Amino acid replacements in a nanobody designed against ribosomal protein eL30

The target is the archaeal large ribosomal subunit protein eL30.

Target sequence: MPKAKVRIEDELKILVNTGKVILGAKRTLHMLKLGKLKMVIVAKNCPSPYYEDIIETCEIANVPYIIYSGSGKALGFACKRPHVISALGIIDFGSSRLDTFIERKQEKGAE

Starting nanobody sequence: QVQLQESGGGLVQPGGSLRLSCAASGTDYEPPNLGWYRQAPGKERELVASITYLGNTNYAESVEGRFTISRDNVKNTLYLQMNSLKPEDTAMYYCRDGLFGSWGQGTQVTVSS

A model of the two together, with the target as the first chain:
């Protein structure tokens, strides 16, 4: 039976299949500084200085982010890639539910 | 979803101190933003203090200078040191994962003479 835990790995599969993402710590930091990302996921073992720079930039720019407890290897596997992905940036959530964990605005047309 | 457990509440006299704790666990991510809220009877929950992963803090004006929020990212634990307590601080105190809106069960703080 499913547990009450949120599994980011499960949402990542949907995200990469249906959304638009930037993969890799260097590319993520670059797009983050350009203001192009809606959300960032960074692995806890993301190497310096990218780990610190990504987190600091997210906090300064008020961009939502998640610190993934697994390794960049596990994050890469969740994204169906054969290499380490220490961070990724989200441009379009697609059908993933990661957008529902950030406060949504329900405009009137919405209900 | 992060699992949250508050502790450390109790009954104290005005001017006293308490330290609240909140243990966060249960997910494949660590919450980047954590906060303490409180709710007095008949009132809505209000922000008391928040802290980011990097340690940037924000306090309600009513508690600034008296309360100190801190976190231990190794233990994944959130703290609220409450000094110089006043009767108006009486409330149920909740911790919150600010990114996903998760709430703890709450711990009661009662300040009475």
């Amino acid at each position: 039976m499913p547990k009450a835990k949120v599994r980011i790995e499960d949402e990542l599969k949907i995200l990469v299949n249906t959304g638009k993402v930037i993969l890799g710590a260097k590319r993520t930091l670059h797009m983050l500084k350009l203001g192009k990302l809606k959300m960032v996921i960074v692995a806890k073992n993301c190497p310096s200085p990218y780990y610190e720079d990504i987190i600091e930039t997210c906090e300064i720019a008020n961009v939502p982010y998640i610190i993934y407890s697994g390794s960049g290897k596990a994050l890469g596997f969740a994204c169906k890639r054969p290499h380490v992905i220490s961070a990724l940036g989200i441009i379009d959530f697609g059908s993933s539910r990661l957008d529902t964990f950030i406060e949504r605005k329900q405009e009137k047309g919405a209900e | 979803q992060v699992q949250l457990q508050e502790s450390g509440g109790g009954l104290v006299q005005p001017g006293g101190s308490l330290r609240l704790s909140c243990a966060a666990s249960g997910t494949d991510y660590e919450p980047p933003n954590l906060g303490w809220y409180r709710q007095a009877p008949g009132k809505e929950r209000e922000l008391v203090a928040s802290i980011t992963y990097l340690g940037n803090t924000n306090y309600a004006e009513s508690v600034e200078g008296r309360f100190t929020i801190s976190r231990d990212n190794v233990k994944n634990t959130l703290y609220l040191q409450m000094n110089s307590l006043k009767p108006e601080d009486t409330a149920m105190y909740y911790c919150r994962d600010g990114l996903f809106g998760s709430w703890g069960q709450g711990t009661q703080v009662t300040v009475s003479s």

All structures and changes in binding described here are computed predictions, not measurements.

The first mutant carries p.Tyr29Phe in the binder's CDR1 loop (numbering is sequential along each chain). The tyrosine rests against target Ile8 and Ile66 and makes a backbone hydrogen bond to Ser69. Here the replacement raises predicted binding, and the mutant becomes the current lead. The binder repositions, and Phe29 loses that bond but adds target Glu9 and Tyr68 to its contacts. A less polar ring probably suits this largely hydrophobic patch.

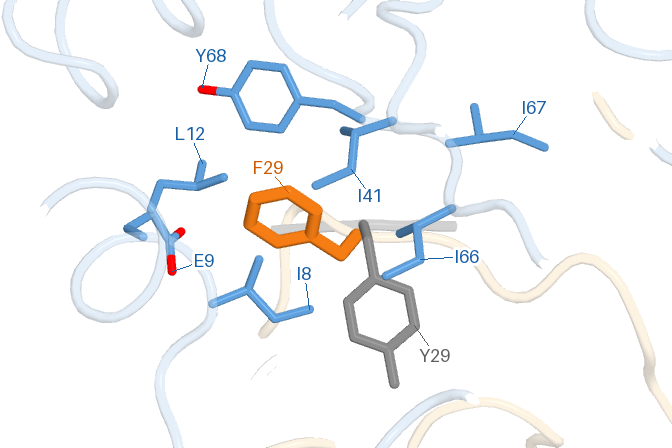
The p.Tyr29Phe site, with the old side chain gray, the new one orange, and target residues including Ile8, Ile66 and Tyr68 blue. These views use one predicted model apiece and draw its polar contacts as dashes; the text follows the consensus of the predictions, so the two can differ.

Replacement p.Glu30Ile alters a residue that forms a salt bridge with target Lys44, touches Ser69 and pairs its backbone with that of Ile67. The effect on predicted binding is positive, and the replacement is kept. Ile30 retains the backbone bond and lies against target Lys44, Ile67 and Ser69. Nonpolar contact with the target strand appears to outweigh the lost salt bridge.

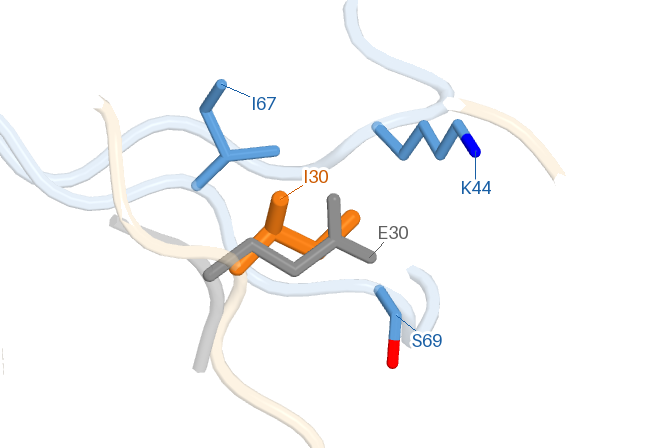
Replacement p.Glu30Ile beside target Lys44, Ile67 and Ser69.

Mutant p.Phe29Met removes the ring that contacts target Ile8, Glu9, Ile66 and Tyr68. In the modelled complex, it binds far less favorably than the current lead. The binder shifts, and Met29 reaches only the target isoleucines. A flexible chain seems a poor substitute for a broad aromatic surface here.

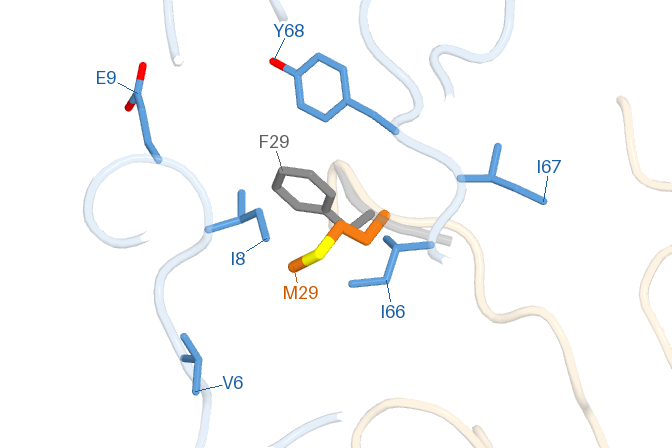
Replacement p.Phe29Met with target Ile8, Glu9, Ile66 and Tyr68.

In CDR2, p.Tyr53Phe changes a residue that hydrogen-bonds to target Tyr51, leans on Ile55 and Ile67, and makes a backbone bond to Glu59. The resulting nanobody is predicted to be a looser binder than the current lead. Phe53 keeps the isoleucine contacts, but the binder moves and the hydrogen bonds disappear. The hydroxyl may help position the loop in this background.

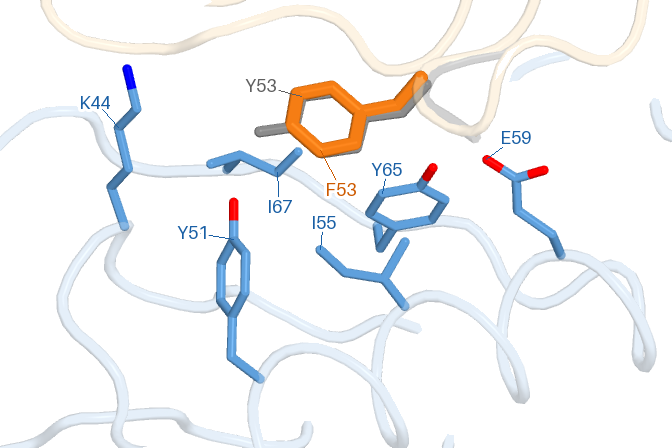
Replacement p.Tyr53Phe with target Tyr51, Ile55, Glu59 and Ile67.

Mutant p.Asn33Tyr + p.Gly98Asp alters the edge of the interface, where binder Asn33 only grazes target Gln106, and Gly98 in CDR3 grazes target Arg104 and Gln106. The pair outperforms the current lead in predicted binding, and both replacements are carried forward. Tyr33 meets target Tyr65, while Asp98 scarcely reaches target Glu103. As the binder resettles, its Pro32 contacts target Ile66, and target Glu103 gains a salt bridge from binder Arg96 and a backbone bond from binder Leu99. These gains plausibly outweigh contacts lost elsewhere, but neither replacement can be credited alone.

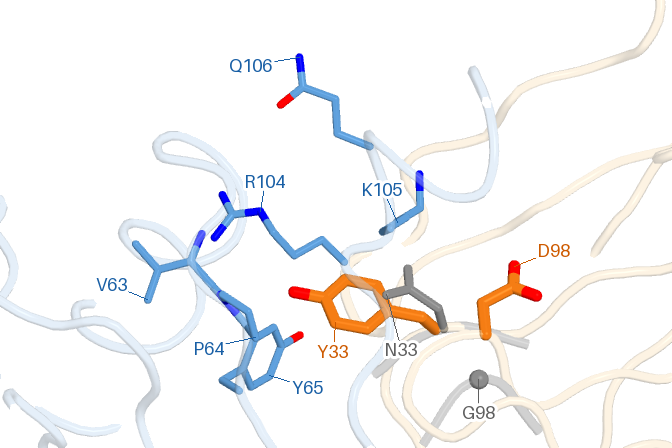
Replacements p.Asn33Tyr + p.Gly98Asp near target Tyr65, Arg104 and Gln106.

The next change is p.Phe29Tyr + p.Pro32Ser. Phe29 now touches target Ile8 and Ile66, and Pro32 touches target Tyr65 and Ile66. The predicted outcome for binding is essentially no change, and the current lead is retained. Tyr29 keeps its neighbors and adds a backbone bond to target Ser69, while Ser32 leaves target Ile66 and hydrogen-bonds to the Tyr65 backbone. The new polar contacts may offset lost packing, though the individual effects are unresolved.

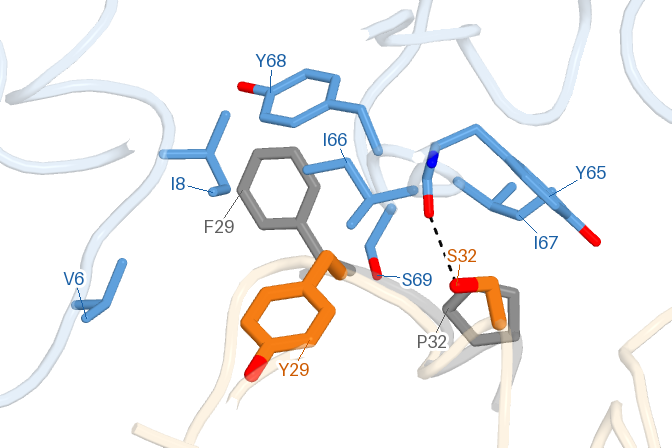
Replacements p.Phe29Tyr + p.Pro32Ser with target Ile8, Tyr65, Ile66 and Ser69.

In CDR3, p.Phe100Met replaces a ring nestled among target Ile66, Leu98, Phe101 and Ile102. Here the replacement lowers predicted binding. Of those target partners, Met100 keeps only Phe101, adding Ile8 and a backbone bond to Arg104. Methionine probably fills this hydrophobic cluster less completely.

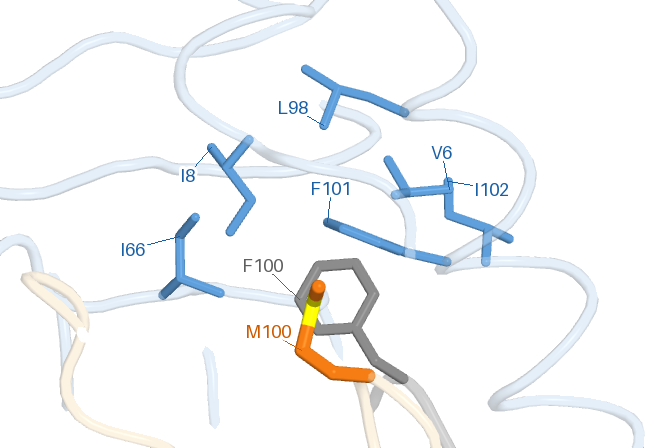
Replacement p.Phe100Met among target Ile8, Ile66, Leu98, Phe101 and Ile102.

Replacement p.Asp98Lys reverses the charge of a residue in only marginal contact with target Glu103. The effect on computed binding is strongly negative. Lys98 makes the same marginal contact, so the contacts do not explain the loss. A lysine near a target glutamate might seem favorable, yet it forms no salt bridge in the model.

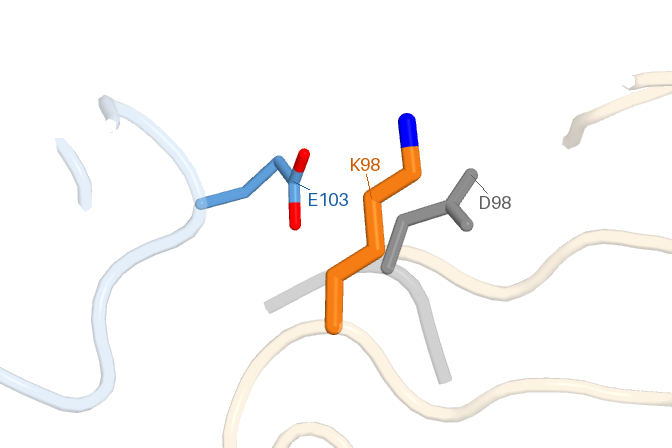
Replacement p.Asp98Lys near target Glu103.

Replacement p.Tyr53Phe is tested again, now in the background containing Tyr33 and Asp98. Binder Tyr53 still bonds to target Tyr51 and Glu59 and touches Ile55 and Ile67. In the modelled complex, the mutant binds about as favorably as the current lead, and it is not adopted. Phe53 contacts target Tyr51, Ile55 and Ile67 and preserves the backbone bond to Glu59. The hydroxyl thus seems dispensable when the loop stays in place.

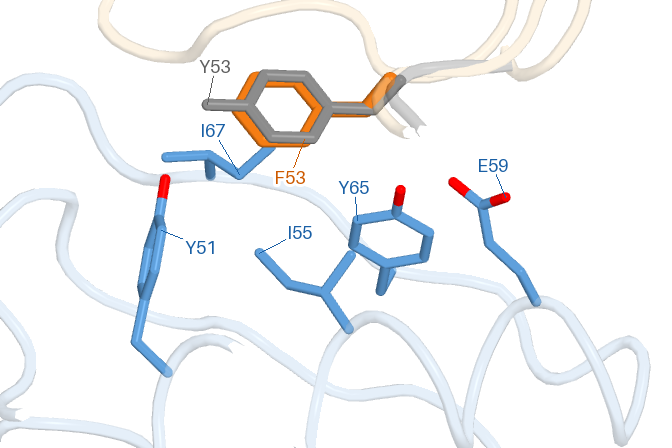
Replacement p.Tyr53Phe beside target Tyr51, Ile55, Glu59 and Ile67.

Mutant p.Thr52Asn + p.Asn56Ser changes CDR2 residues that each hydrogen-bond to target Glu59. The resulting nanobody is expected to be a much looser binder than the current lead. Asn52 keeps its bond, but Ser56 has no stable target contact. Binder Leu54 also loses its backbone bond and packing with target Glu59, and binder Pro32 leaves target Ile66. Although binder Tyr33 now bonds to the glutamate, disruption of the original network around it probably dominates.

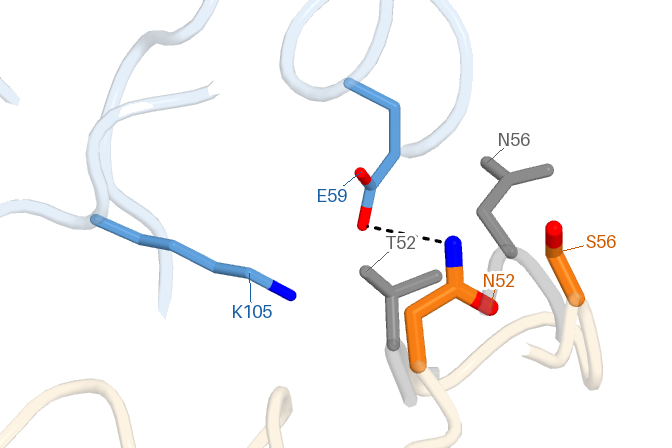
Replacements p.Thr52Asn + p.Asn56Ser with target Glu59 and Lys105.

In p.Ile30Val + p.Leu99Ile, both original residues pair with the target backbone, Ile30 at Ile67 and Leu99 at Glu103. Ile30 also rests on target Lys44 and Ile67, and Leu99 on target Ile102. This combination underperforms the current lead in predicted binding. Val30 keeps only its backbone bond, and Ile99 trades its former contacts for target Pro64. The shorter chain at 30, the altered branching at 99, or both may be responsible.

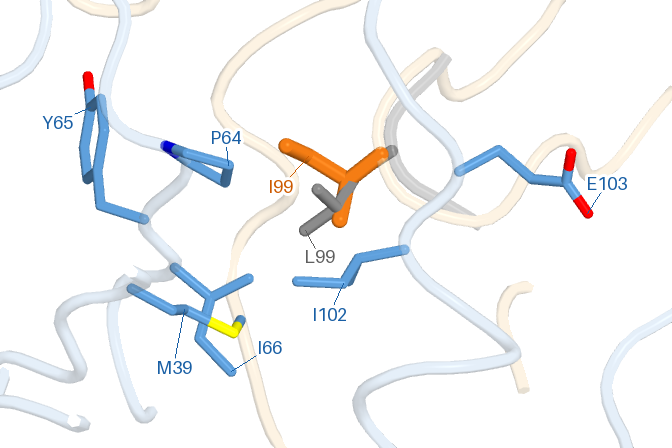
The p.Leu99Ile site with target Pro64, Ile102 and Glu103.

Another mutant combines p.Thr52Lys + p.Phe100Met. Thr52 hydrogen-bonds to target Glu59, and Phe100 sits among target Ile66, Leu98, Phe101 and Ile102. The predicted outcome for binding is a decline. Lys52 touches the glutamate without bonding to it, binder Asn56 loses its bond too, and Met100 contacts only target Phe101. Because p.Phe100Met is unfavorable by itself, the lysine's share is uncertain, but its charge does not rescue the mutant.

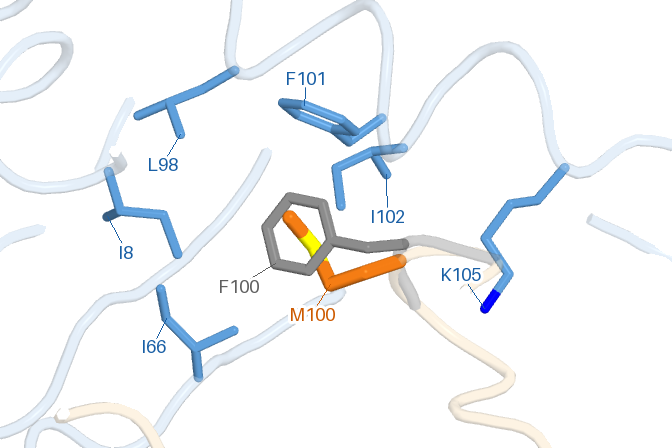
The p.Phe100Met site with target Ile66, Leu98, Phe101 and Ile102.

Mutant p.Ile30Tyr + p.Leu99Ile returns to the isoleucine lying against target Lys44 and Ile67 and the leucine lying against target Ile102. Here the pair lowers predicted binding. The backbone bonds survive and Tyr30 still touches target Ile67, but the Lys44 and Ile102 contacts are gone. This suggests that side-chain fit matters in addition to backbone pairing. The shared p.Leu99Ile could account for the decline with either valine or tyrosine at position 30.

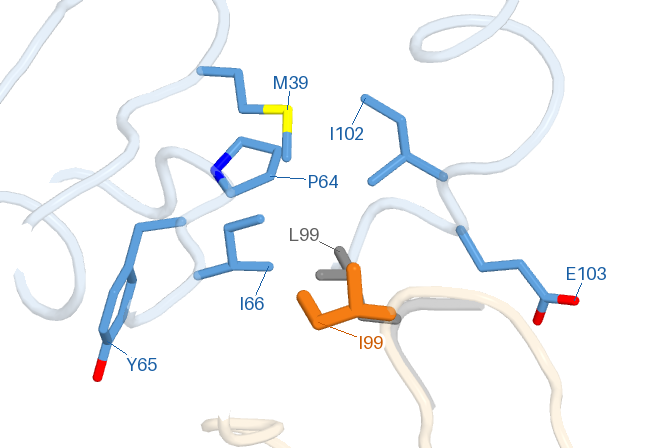
The p.Leu99Ile site with target Met39, Pro64, Ile102 and Glu103.

Replacement p.Phe100Tyr adds a hydroxyl to the ring surrounded by target Ile66, Leu98, Phe101 and Ile102. The effect on predicted binding is strongly negative. Tyr100 touches target Ile8 and Phe101 and makes a backbone bond to Arg104, while binder Arg96 and Leu99 lose their bonds to target Glu103. The nonpolar cluster probably accommodates the hydroxyl poorly, displacing the ring and disturbing the rest of CDR3.

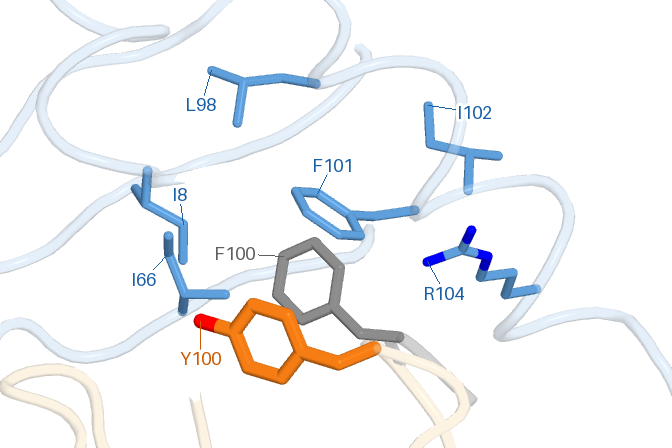
Replacement p.Phe100Tyr among target Ile8, Ile66, Leu98, Phe101, Ile102 and Arg104.

Mutant p.Tyr33Lys exchanges the ring that lies against target Tyr65 for a flexible, charged chain. In the modelled complex, it binds less favorably than the current lead. Lys33 finds no lasting partner, binder Pro32 leaves target Ile66, and binder Arg96 and Leu99 lose their bonds to target Glu103. These contacts accompany p.Asn33Tyr + p.Gly98Asp, so their loss suggests that the ring helps hold that arrangement.

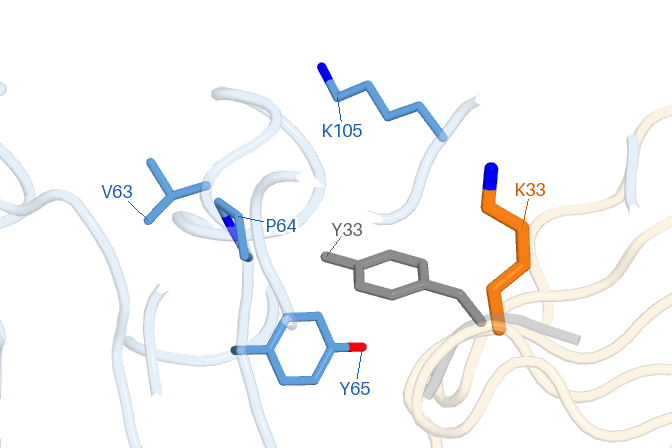
Replacement p.Tyr33Lys near target Val63, Pro64, Tyr65 and Lys105.

Replacement p.Phe100Leu puts an aliphatic chain in place of the ring contacting target Ile66, Leu98, Phe101 and Ile102. The resulting nanobody is predicted to be a looser binder than the current lead. Leu100 reaches only target Phe101, and binder Arg96 loses its salt bridge to target Glu103. Hydrophobicity alone appears insufficient without the size and flat shape of phenylalanine.

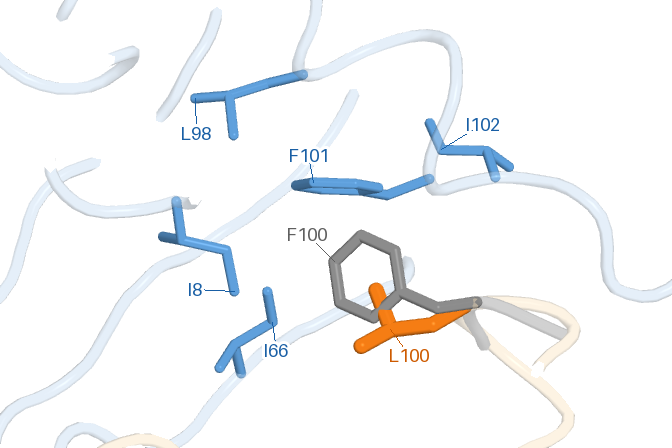
Replacement p.Phe100Leu among target Ile66, Leu98, Phe101 and Ile102.

The best design overall carries p.Tyr29Phe + p.Glu30Ile + p.Asn33Tyr + p.Gly98Asp. It is predicted to bind far better than the starting nanobody, with moderate confidence in the modelled interface.

Final sequence: QVQLQESGGGLVQPGGSLRLSCAASGTDFIPPYLGWYRQAPGKERELVASITYLGNTNYAESVEGRFTISRDNVKNTLYLQMNSLKPEDTAMYYCRDDLFGSWGQGTQVTVSS

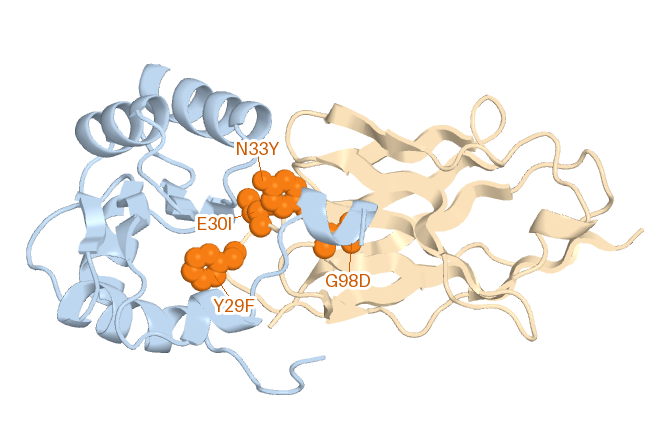
The whole final complex, with the target pale blue, the binder pale orange and the side chains that differ from the start as orange spheres.

The predictions favor a binder whose CDR1 covers the target strand from Tyr65 to Tyr68 with hydrophobic side chains and pairs with its backbone. They prefer an aromatic ring at binder position 29 (phenylalanine over tyrosine when compared alone), isoleucine at 30 and tyrosine at 33. In CDR2, they favor keeping Thr52, Asn56 and the loop backbone bonded to target Glu59, with a ring at 53, where tyrosine is the safer choice. In CDR3, phenylalanine at 100 fits the target's hydrophobic cluster better than any alternative tried, while binder Arg96 and Leu99 engage target Glu103. The changes most disfavored are methionine at 29, lysine at 98, tyrosine at 100 and p.Thr52Asn + p.Asn56Ser. Lysine at 33, methionine or leucine at 100, and the combinations containing isoleucine at 99 also weaken predicted binding.